# Tuning a minibinder against a flavin reductase

The starting design is a helical minibinder of 83 residues that lays its second helix across a flavin reductase from Microbacteriaceae.

Target: MQSNEAELGDAFKTVFRTHPAAVTIVTASTPSGPVGLTASSVSSVAAVPPAVSFSVTRATGTAGAILEADNLSIHFLTDEHVDTALAFAVSGRERFTAEQGWTFDEHGNATLAGARATLRGRIRDSIRVSDSSLVIADIVEVCPAEIGAPLLYENRTFFRFDPNGAAL

Starting design: SEEEELAEIIMLSLEGVENPEQLESAIDESSFLLKNKFNILDGEDQAFLLERAYELKKEGGKSDEEIMEQVFREFEEFKRRKQ

Modelled complex:
């Protein structure tokens, strides 16, 4: 029983190691200041009303703060944002600096210079699976900003989308 | 090596972590790389790695290399107990 579960888990991990995904940063404002984390699980769910899904592995620290915030933002990254994406995925690095391109409105909502878009929303619901949570957020604002190629993650590395690659 | 890269990420993630609240955030924020670069998907495993490294760092008296060598030894035992 347990060996079958471990074998299935290993096969599952192997499939997802080479599953390419677009990279985002999810941010929220808290009484202690802005928080955020790098994520690659954002997907559209519905357009009317607009909704997205994403997952978090734990809901106790930064992820917990995001889930409890009144509002959150999702920043769609380009290849210009590799260093910023790493800064939000390695705790202890500086975050939310002007040099990274962050600005804030009077309510503490973050905007990232050069992002392909920023979505703002509110948590609708979440479902726990083991330690992880699948989150649904309703989108209340779309902030289109820059034209740029999406930042991708696959097979243990960041890479850029090649807009000159052959379309199929 | 992949193990050396993982050790580096863990110790970088602990820079500036001074209390348990900051440790919980460091675990959450490190999850993207632990999951996607190092194939460590379970939150329990992610937490074990950072929590144990943090504890040994707080004790003092060990280099980063000594800390991570011990953490990885203990991690293998931790994983075996779950199976």
């Amino acid at each position: 029983m347990q060996s079958n579960e471990a074998e299935l888990g290993d096969a599952f991990k192997t499939v997802f190691r080479t599953h390419p995904a677009a990279v985002t940063i999810v941010t929220a404002s808290t009484p202690s200041g802005p928080v955020g984390l790098t994520a690659s699980s954002v997907s559209s769910v519905a357009a009317v009303p607009p909704a997205v899904s994403f997952s978090v592995t734990r809901a106790t620290g930064t992820a917990g703060a995001i889930l409890e915030a009144d509002n959150l933002s999702i920043h769609f990254l380009t290849d210009e944002h590799v260093d910023t994406a790493l800064a939000f995925a390695v705790s202890g690095r500086e975050r939310f600096t002007a040099e990274q391109g962050w600005t804030f409105d009077e309510h503490g909502n973050a905007t990232l210079a050069g992002a392909r878009a920023t979505l703002r929303g509110r948590i609708r619901d979440s479902i726990r699976v083991s330690d992880s949570s699948l989150v649904i957020a309703d989108i209340v604002e779309v902030c289109p900003a820059e034209i740029g190629a999406p930042l991708l993650y696959e097979n243990r590395t960041f890479f850029r989308f090649d807009p000159n690659g052959a379309a199929l | 090596s992949e193990e050396e890269e993982l050790a580096e990420i863990i110790m970088l993630s602990l820079e500036g972590v001074e209390n348990p609240e900051q440790l919980e955030s460091a675990i959450d924020e490190s999850s993207f790389l632990l999951k996607n670069k190092f194939n460590i998907l379970d939150g329990e495993d992610q937490a074990f790695l950072l929590e144990r490294a943090y504890e040994l760092k707080k004790e003092g008296g060990k280099s980063d290399e000594e800390i991570m060598e011990q953490v990885f030894r203990e991690f293998e035992e931790f994983k075996r107990r779950k199976q």

On that helix, Phe32 rests among target Thr38, Ala39, Ala89, Tyr153 and Phe158. Binder Asp28 hydrogen-bonds to the target backbone from Gly61 to Ala63, while binder Glu2, Glu24 and Glu29 form salt bridges with target Arg156, Arg58 and Arg95, respectively.

All structures and outcomes here are computed predictions, untested by experiment. Each round mutates the template, the best binder so far, and is judged against it.

## Round 1: phenylalanine 32 to tryptophan, leucine 41 to methionine

The predicted result for Trp32 with Met41 is an improvement. Tryptophan keeps phenylalanine's packing partners, and its indole NH allows a hydrogen bond to target Ser40. Met41 stays against target Lys13 but leaves Phe12. Neither mutation can be credited alone; both enter the template.

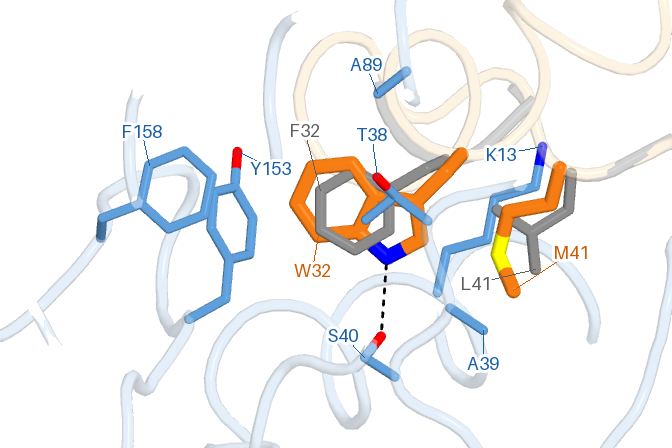
Phenylalanine 32 to tryptophan and leucine 41 to methionine near target Ser40, Tyr153 and Lys13, with old side chains gray, new ones orange and target residues blue. These views use one predicted model apiece and draw its polar contacts as dashes; the text goes by what most predictions agree on, which may be fewer bonds.

## Round 2: tryptophan 32 to methionine, alanine 47 to glutamate

With Met32 and Glu47, modelled binding is sharply diminished. Methionine loses target Ala39, Ala89 and Ser40, while Glu47, on the third helix, adds a salt bridge to target Arg58. A flexible chain probably fills the site less well than a ring, though Glu47 may share responsibility. Both are discarded.

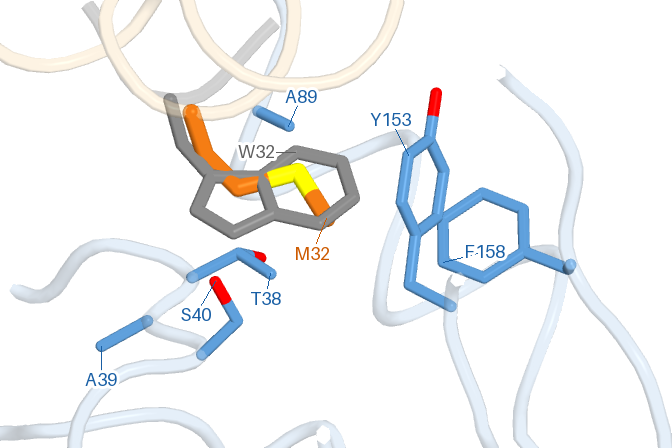
Tryptophan 32 to methionine among target Ala39, Ser40, Ala89 and Tyr153.

## Round 3: lysine 37 to tyrosine

Next to the template, the Tyr37 variant is expected to bind about equally well. Lysine hydrogen-bonds to target Arg156 through its backbone; tyrosine both bonds to and packs against that arginine, without evident benefit. Lys37 stays.

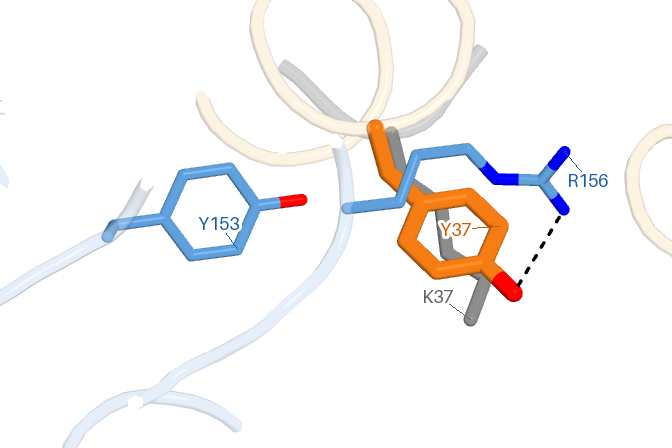
Lysine 37 to tyrosine beside target Tyr153 and Arg156.

## Round 4: leucine 12 to glutamate

The binder with Glu12 is predicted to outbind the template. Like leucine, this first-helix glutamate packs against target Val90, but it also forms a salt bridge with Arg93, the likely source of the gain. Glu12 is carried forward.

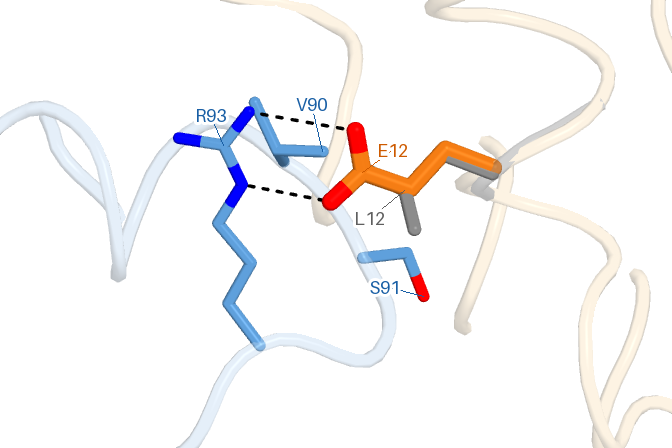
Leucine 12 to glutamate near target Val90 and Arg93.

## Round 5: glutamate 12 to arginine

Once Arg12 is in the sequence, computed affinity is lower. Packing on target Val90 survives, but the salt bridge gives way to a positive charge beside target Arg93. With the previous round, this suggests that charge matters here. Glu12 remains.

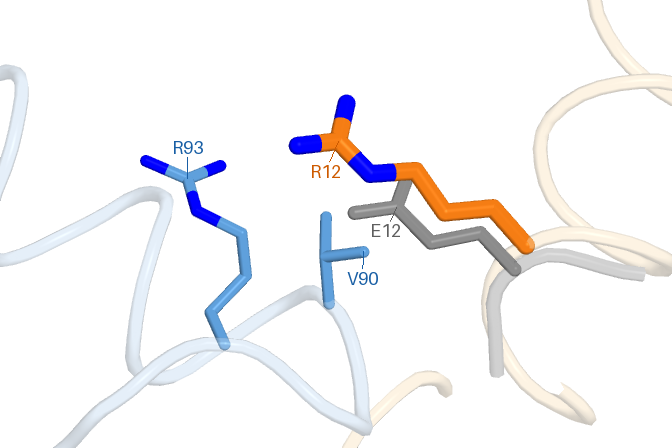
Glutamate 12 to arginine near target Val90 and Arg93.

## Round 6: serine 30 to leucine, tryptophan 32 to phenylalanine

Leu30 with Phe32 amounts to a neutral change in the prediction. Leucine gives up serine's hydrogen bond to the target Ser91 backbone and only grazes Ala89. Phenylalanine fills the aromatic site without bonding to target Ser40, so that bond appears dispensable. The template stands.

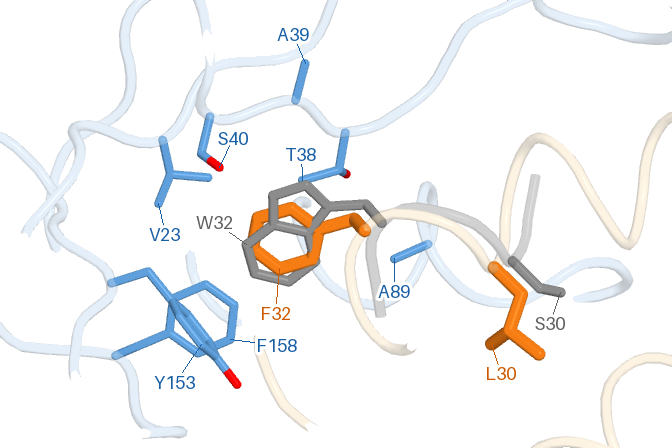
Tryptophan 32 to phenylalanine and serine 30 to leucine, with target Ser40, Ala89 and Tyr153.

## Round 7: serine 13 to asparagine

With Asn13, predicted binding is roughly preserved. Serine merely brushes target Val90 and Ser91; asparagine packs on both and hydrogen-bonds to the Ser91 backbone. Binder Ser30 loses its own bond to that backbone, so the effects may cancel. Ser13 stays.

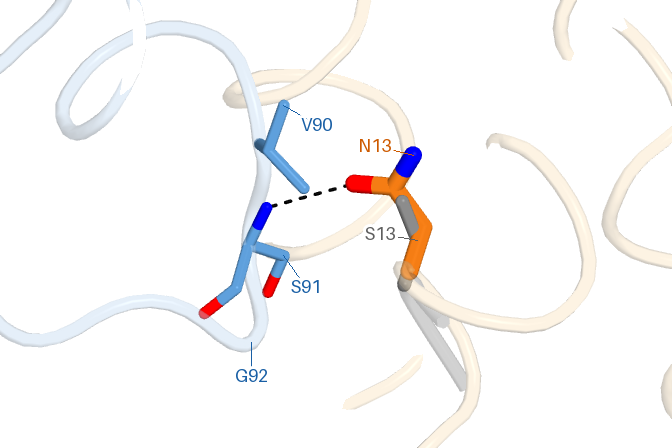
Serine 13 to asparagine beside target Val90 and Ser91.

## Round 8: isoleucine 9 to methionine

The Met9 variant should bind about as well as the template, by the model's estimate. Isoleucine skims target Val90 and Arg93, and methionine skims Ala89 and Val90, so little is at stake. Ile9 stays.

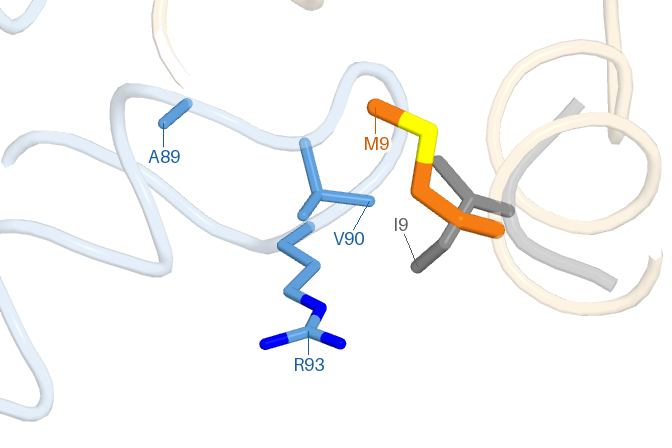
Isoleucine 9 to methionine near target Ala89, Val90 and Arg93.

## Round 9: serine 13 to asparagine, serine 25 to asparagine, lysine 37 to tyrosine

This triple mutant is predicted to match the template. Asn13 and Tyr37 repeat their earlier contacts. Asn25 keeps serine's hydrogen bond to the target Thr62 backbone but drops the one to its side chain. None is adopted.

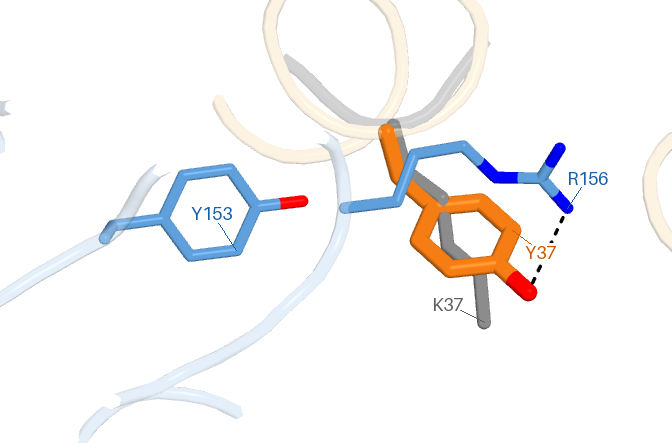
Lysine 37 to tyrosine with target Tyr153 and Arg156.

## Round 10: isoleucine 9 to phenylalanine

With Phe9 in place, expected affinity is essentially unchanged. The ring turns a glancing contact with target Val90 into real packing, yet position 9 seems indifferent among the hydrophobic residues tried. The template keeps isoleucine.

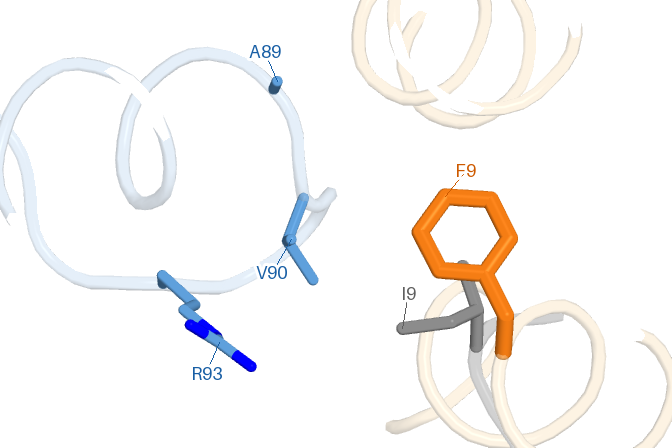
Isoleucine 9 to phenylalanine near target Val90 and Arg93.

## Round 11: glutamate 29 to asparagine, tryptophan 32 to phenylalanine

The computed result for Asn29 with Phe32 is a large setback. Asparagine still hydrogen-bonds to target Thr62, Ser91 and Arg95, but, being shorter and neutral, loses the Arg95 salt bridge and the packing on Leu37 and Thr62. Phe32 again lacks the bond to target Ser40, but was tolerated in round 6, so losing Glu29 is the likelier cause. Both are rejected.

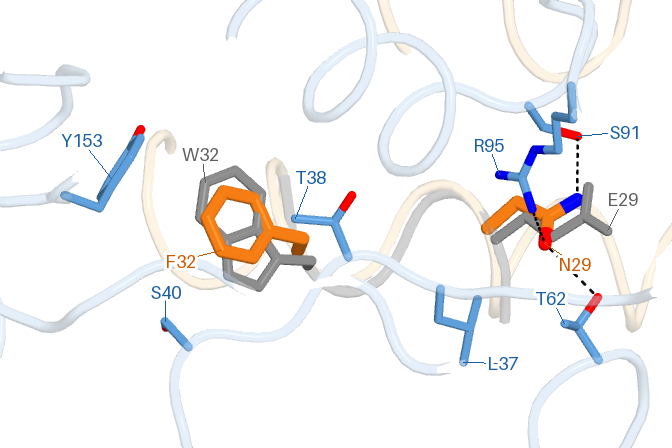
Glutamate 29 to asparagine and tryptophan 32 to phenylalanine, with target Ser40, Thr62, Ser91 and Arg95.

## Round 12: lysine 37 to tyrosine

With Tyr37, modelled binding is again about preserved. The ring packs on target Arg156, and this time the backbone hydrogen bond seen with lysine persists. Any side chain could keep such a bond, which may explain the tolerance. Lys37 remains.

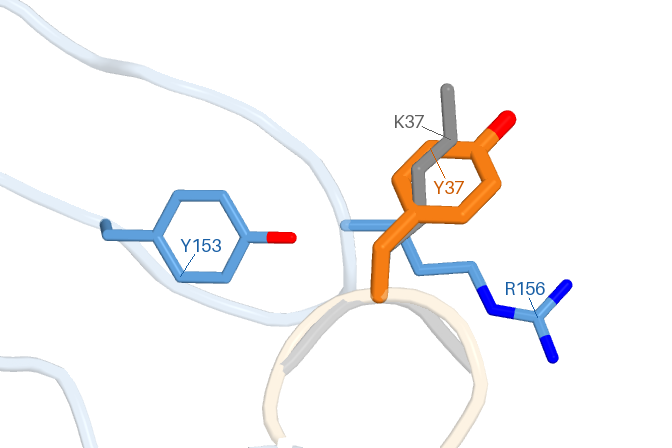
Lysine 37 to tyrosine alongside target Tyr153 and Arg156.

## Round 13: serine 25 to asparagine, glutamate 44 to lysine, alanine 47 to glycine

Next to the template, this triple variant is predicted to bind better. Asn25 preserves serine's bonding to target Thr62. Lys44 keeps a backbone bond to target Asp131 and, with the charge reversed, adds a salt bridge to it and a hydrogen bond to Ser130. Gly47, like alanine, hardly meets target Arg58, but binder Gly43 and Glu51 now engage that arginine. Charge pairing plausibly helps, although no mutation is isolated. All three join the template.

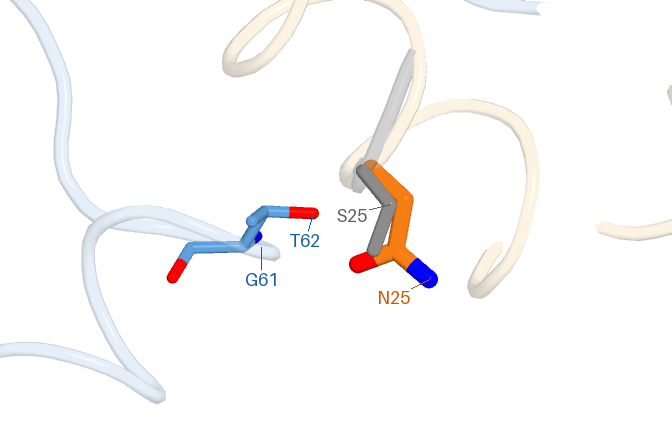
Serine 25 to asparagine beside target Gly61 and Thr62.

## Round 14: glutamate 2 to lysine, aspartate 28 to proline

The binder with Lys2 and Pro28 is expected to underperform the template. Lysine replaces a salt bridge to target Arg156 with like charges side by side. Proline forfeits aspartate's hydrogen bonds to the target backbone from Thr60 to Ala63 and may strain the helix. Either could be responsible, and neither is kept.

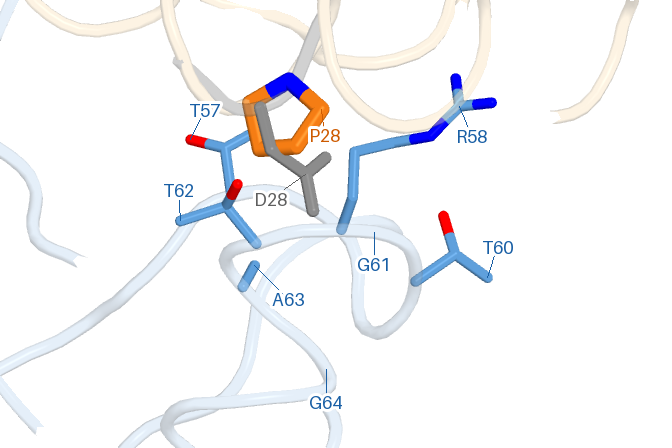
Aspartate 28 to proline against target Thr60, Gly61, Thr62 and Ala63.

## Round 15: isoleucine 27 to tryptophan

Once Trp27 is introduced, predicted affinity is far lower. Both residues pack on target Arg58, but binder Gly43 now loses its bond to that arginine, and binder Asp28 its bond to target Thr60. The bulky ring may disturb the local fit, though these changes hardly account for so large a drop. Ile27 stays.

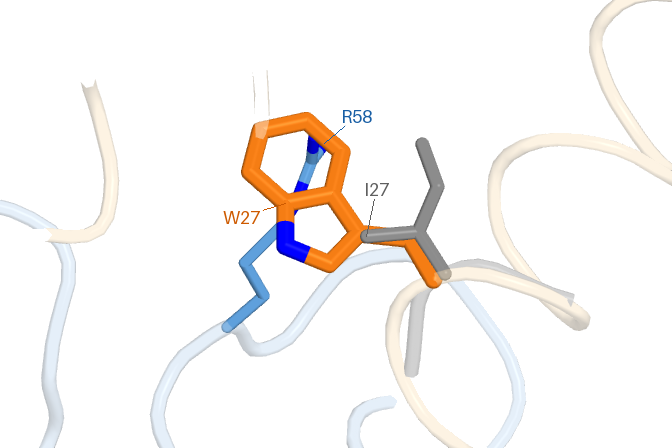
Isoleucine 27 to tryptophan against target Arg58.

## Round 16: serine 13 to tyrosine, glutamate 24 to aspartate, glutamine 46 to methionine

Together, Tyr13, Asp24 and Met46 are a predicted setback. Tyrosine and methionine firm up light contacts, with target Val90 and Ser91 and with Thr57, respectively. The shorter Asp24 retains the salt bridge to target Arg58 but loses the hydrogen bond to Thr60. The cause cannot be singled out, and the template is unchanged.

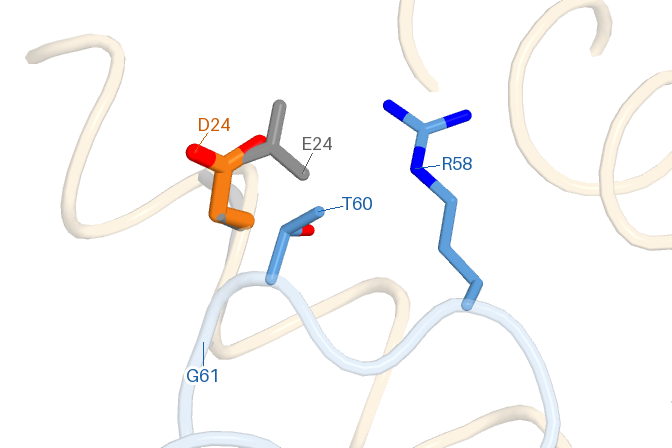
Glutamate 24 to aspartate near target Arg58 and Thr60.

## Round 17: glutamate 51 to methionine

With Met51, computed binding is about preserved. The salt bridge to target Arg58 disappears and methionine finds no lasting partner. That bridge may matter little because binder Glu24 already pairs with the same arginine. Glu51 stays.

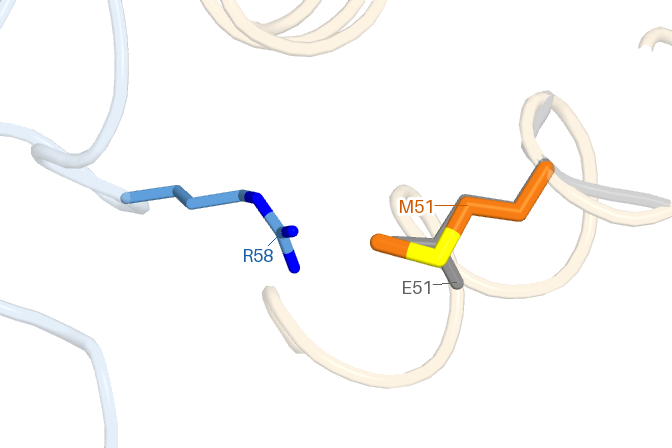
Glutamate 51 to methionine near target Arg58.

## The final design

The best design comes from round 13 and carries Glu12, Asn25, Trp32, Met41, Lys44 and Gly47. It is predicted to bind far better than the start, with a confidently modelled interface.

Final design: SEEEELAEIIMESLEGVENPEQLENAIDESSWLLKNKFNIMDGKDQGFLLERAYELKKEGGKSDEEIMEQVFREFEEFKRRKQ

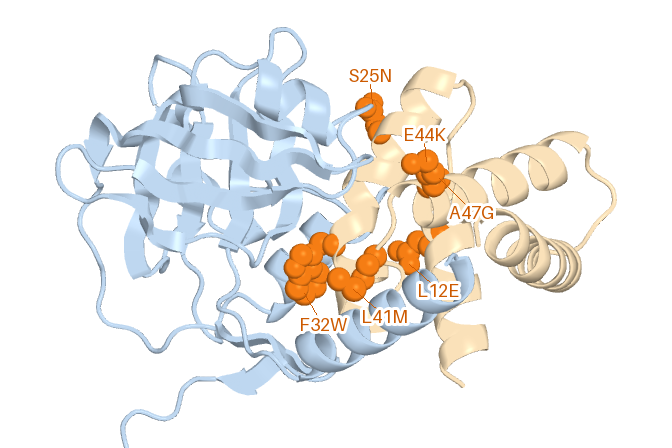
The final complex, with the target pale blue, the binder pale orange and side chains that differ from the start as orange spheres.

## What this target wants from a binder

The predictions favor a second helix that carries the interface. Binder position 32 suits an aromatic ring, tryptophan or phenylalanine, against target Tyr153 and Phe158. Position 29 suits a glutamate reaching target Arg95, and position 27 a moderately sized residue such as isoleucine beside Arg58.

Around this core, the predictions favor complementary charge, most clearly binder Glu12 against target Arg93. On evidence from combined mutations only, they also favor binder Glu2 near target Arg156, Lys44 near Asp131, and Glu24 and Asp28 along the target loop from Arg58 to Ala63.

The changes to avoid are a positive charge at binder position 12, tryptophan at 27 and, less certainly, methionine at 32, asparagine at 29, lysine at 2 and proline at 28. Extra contacts at positions 9, 13 and 37 bring no predicted gain.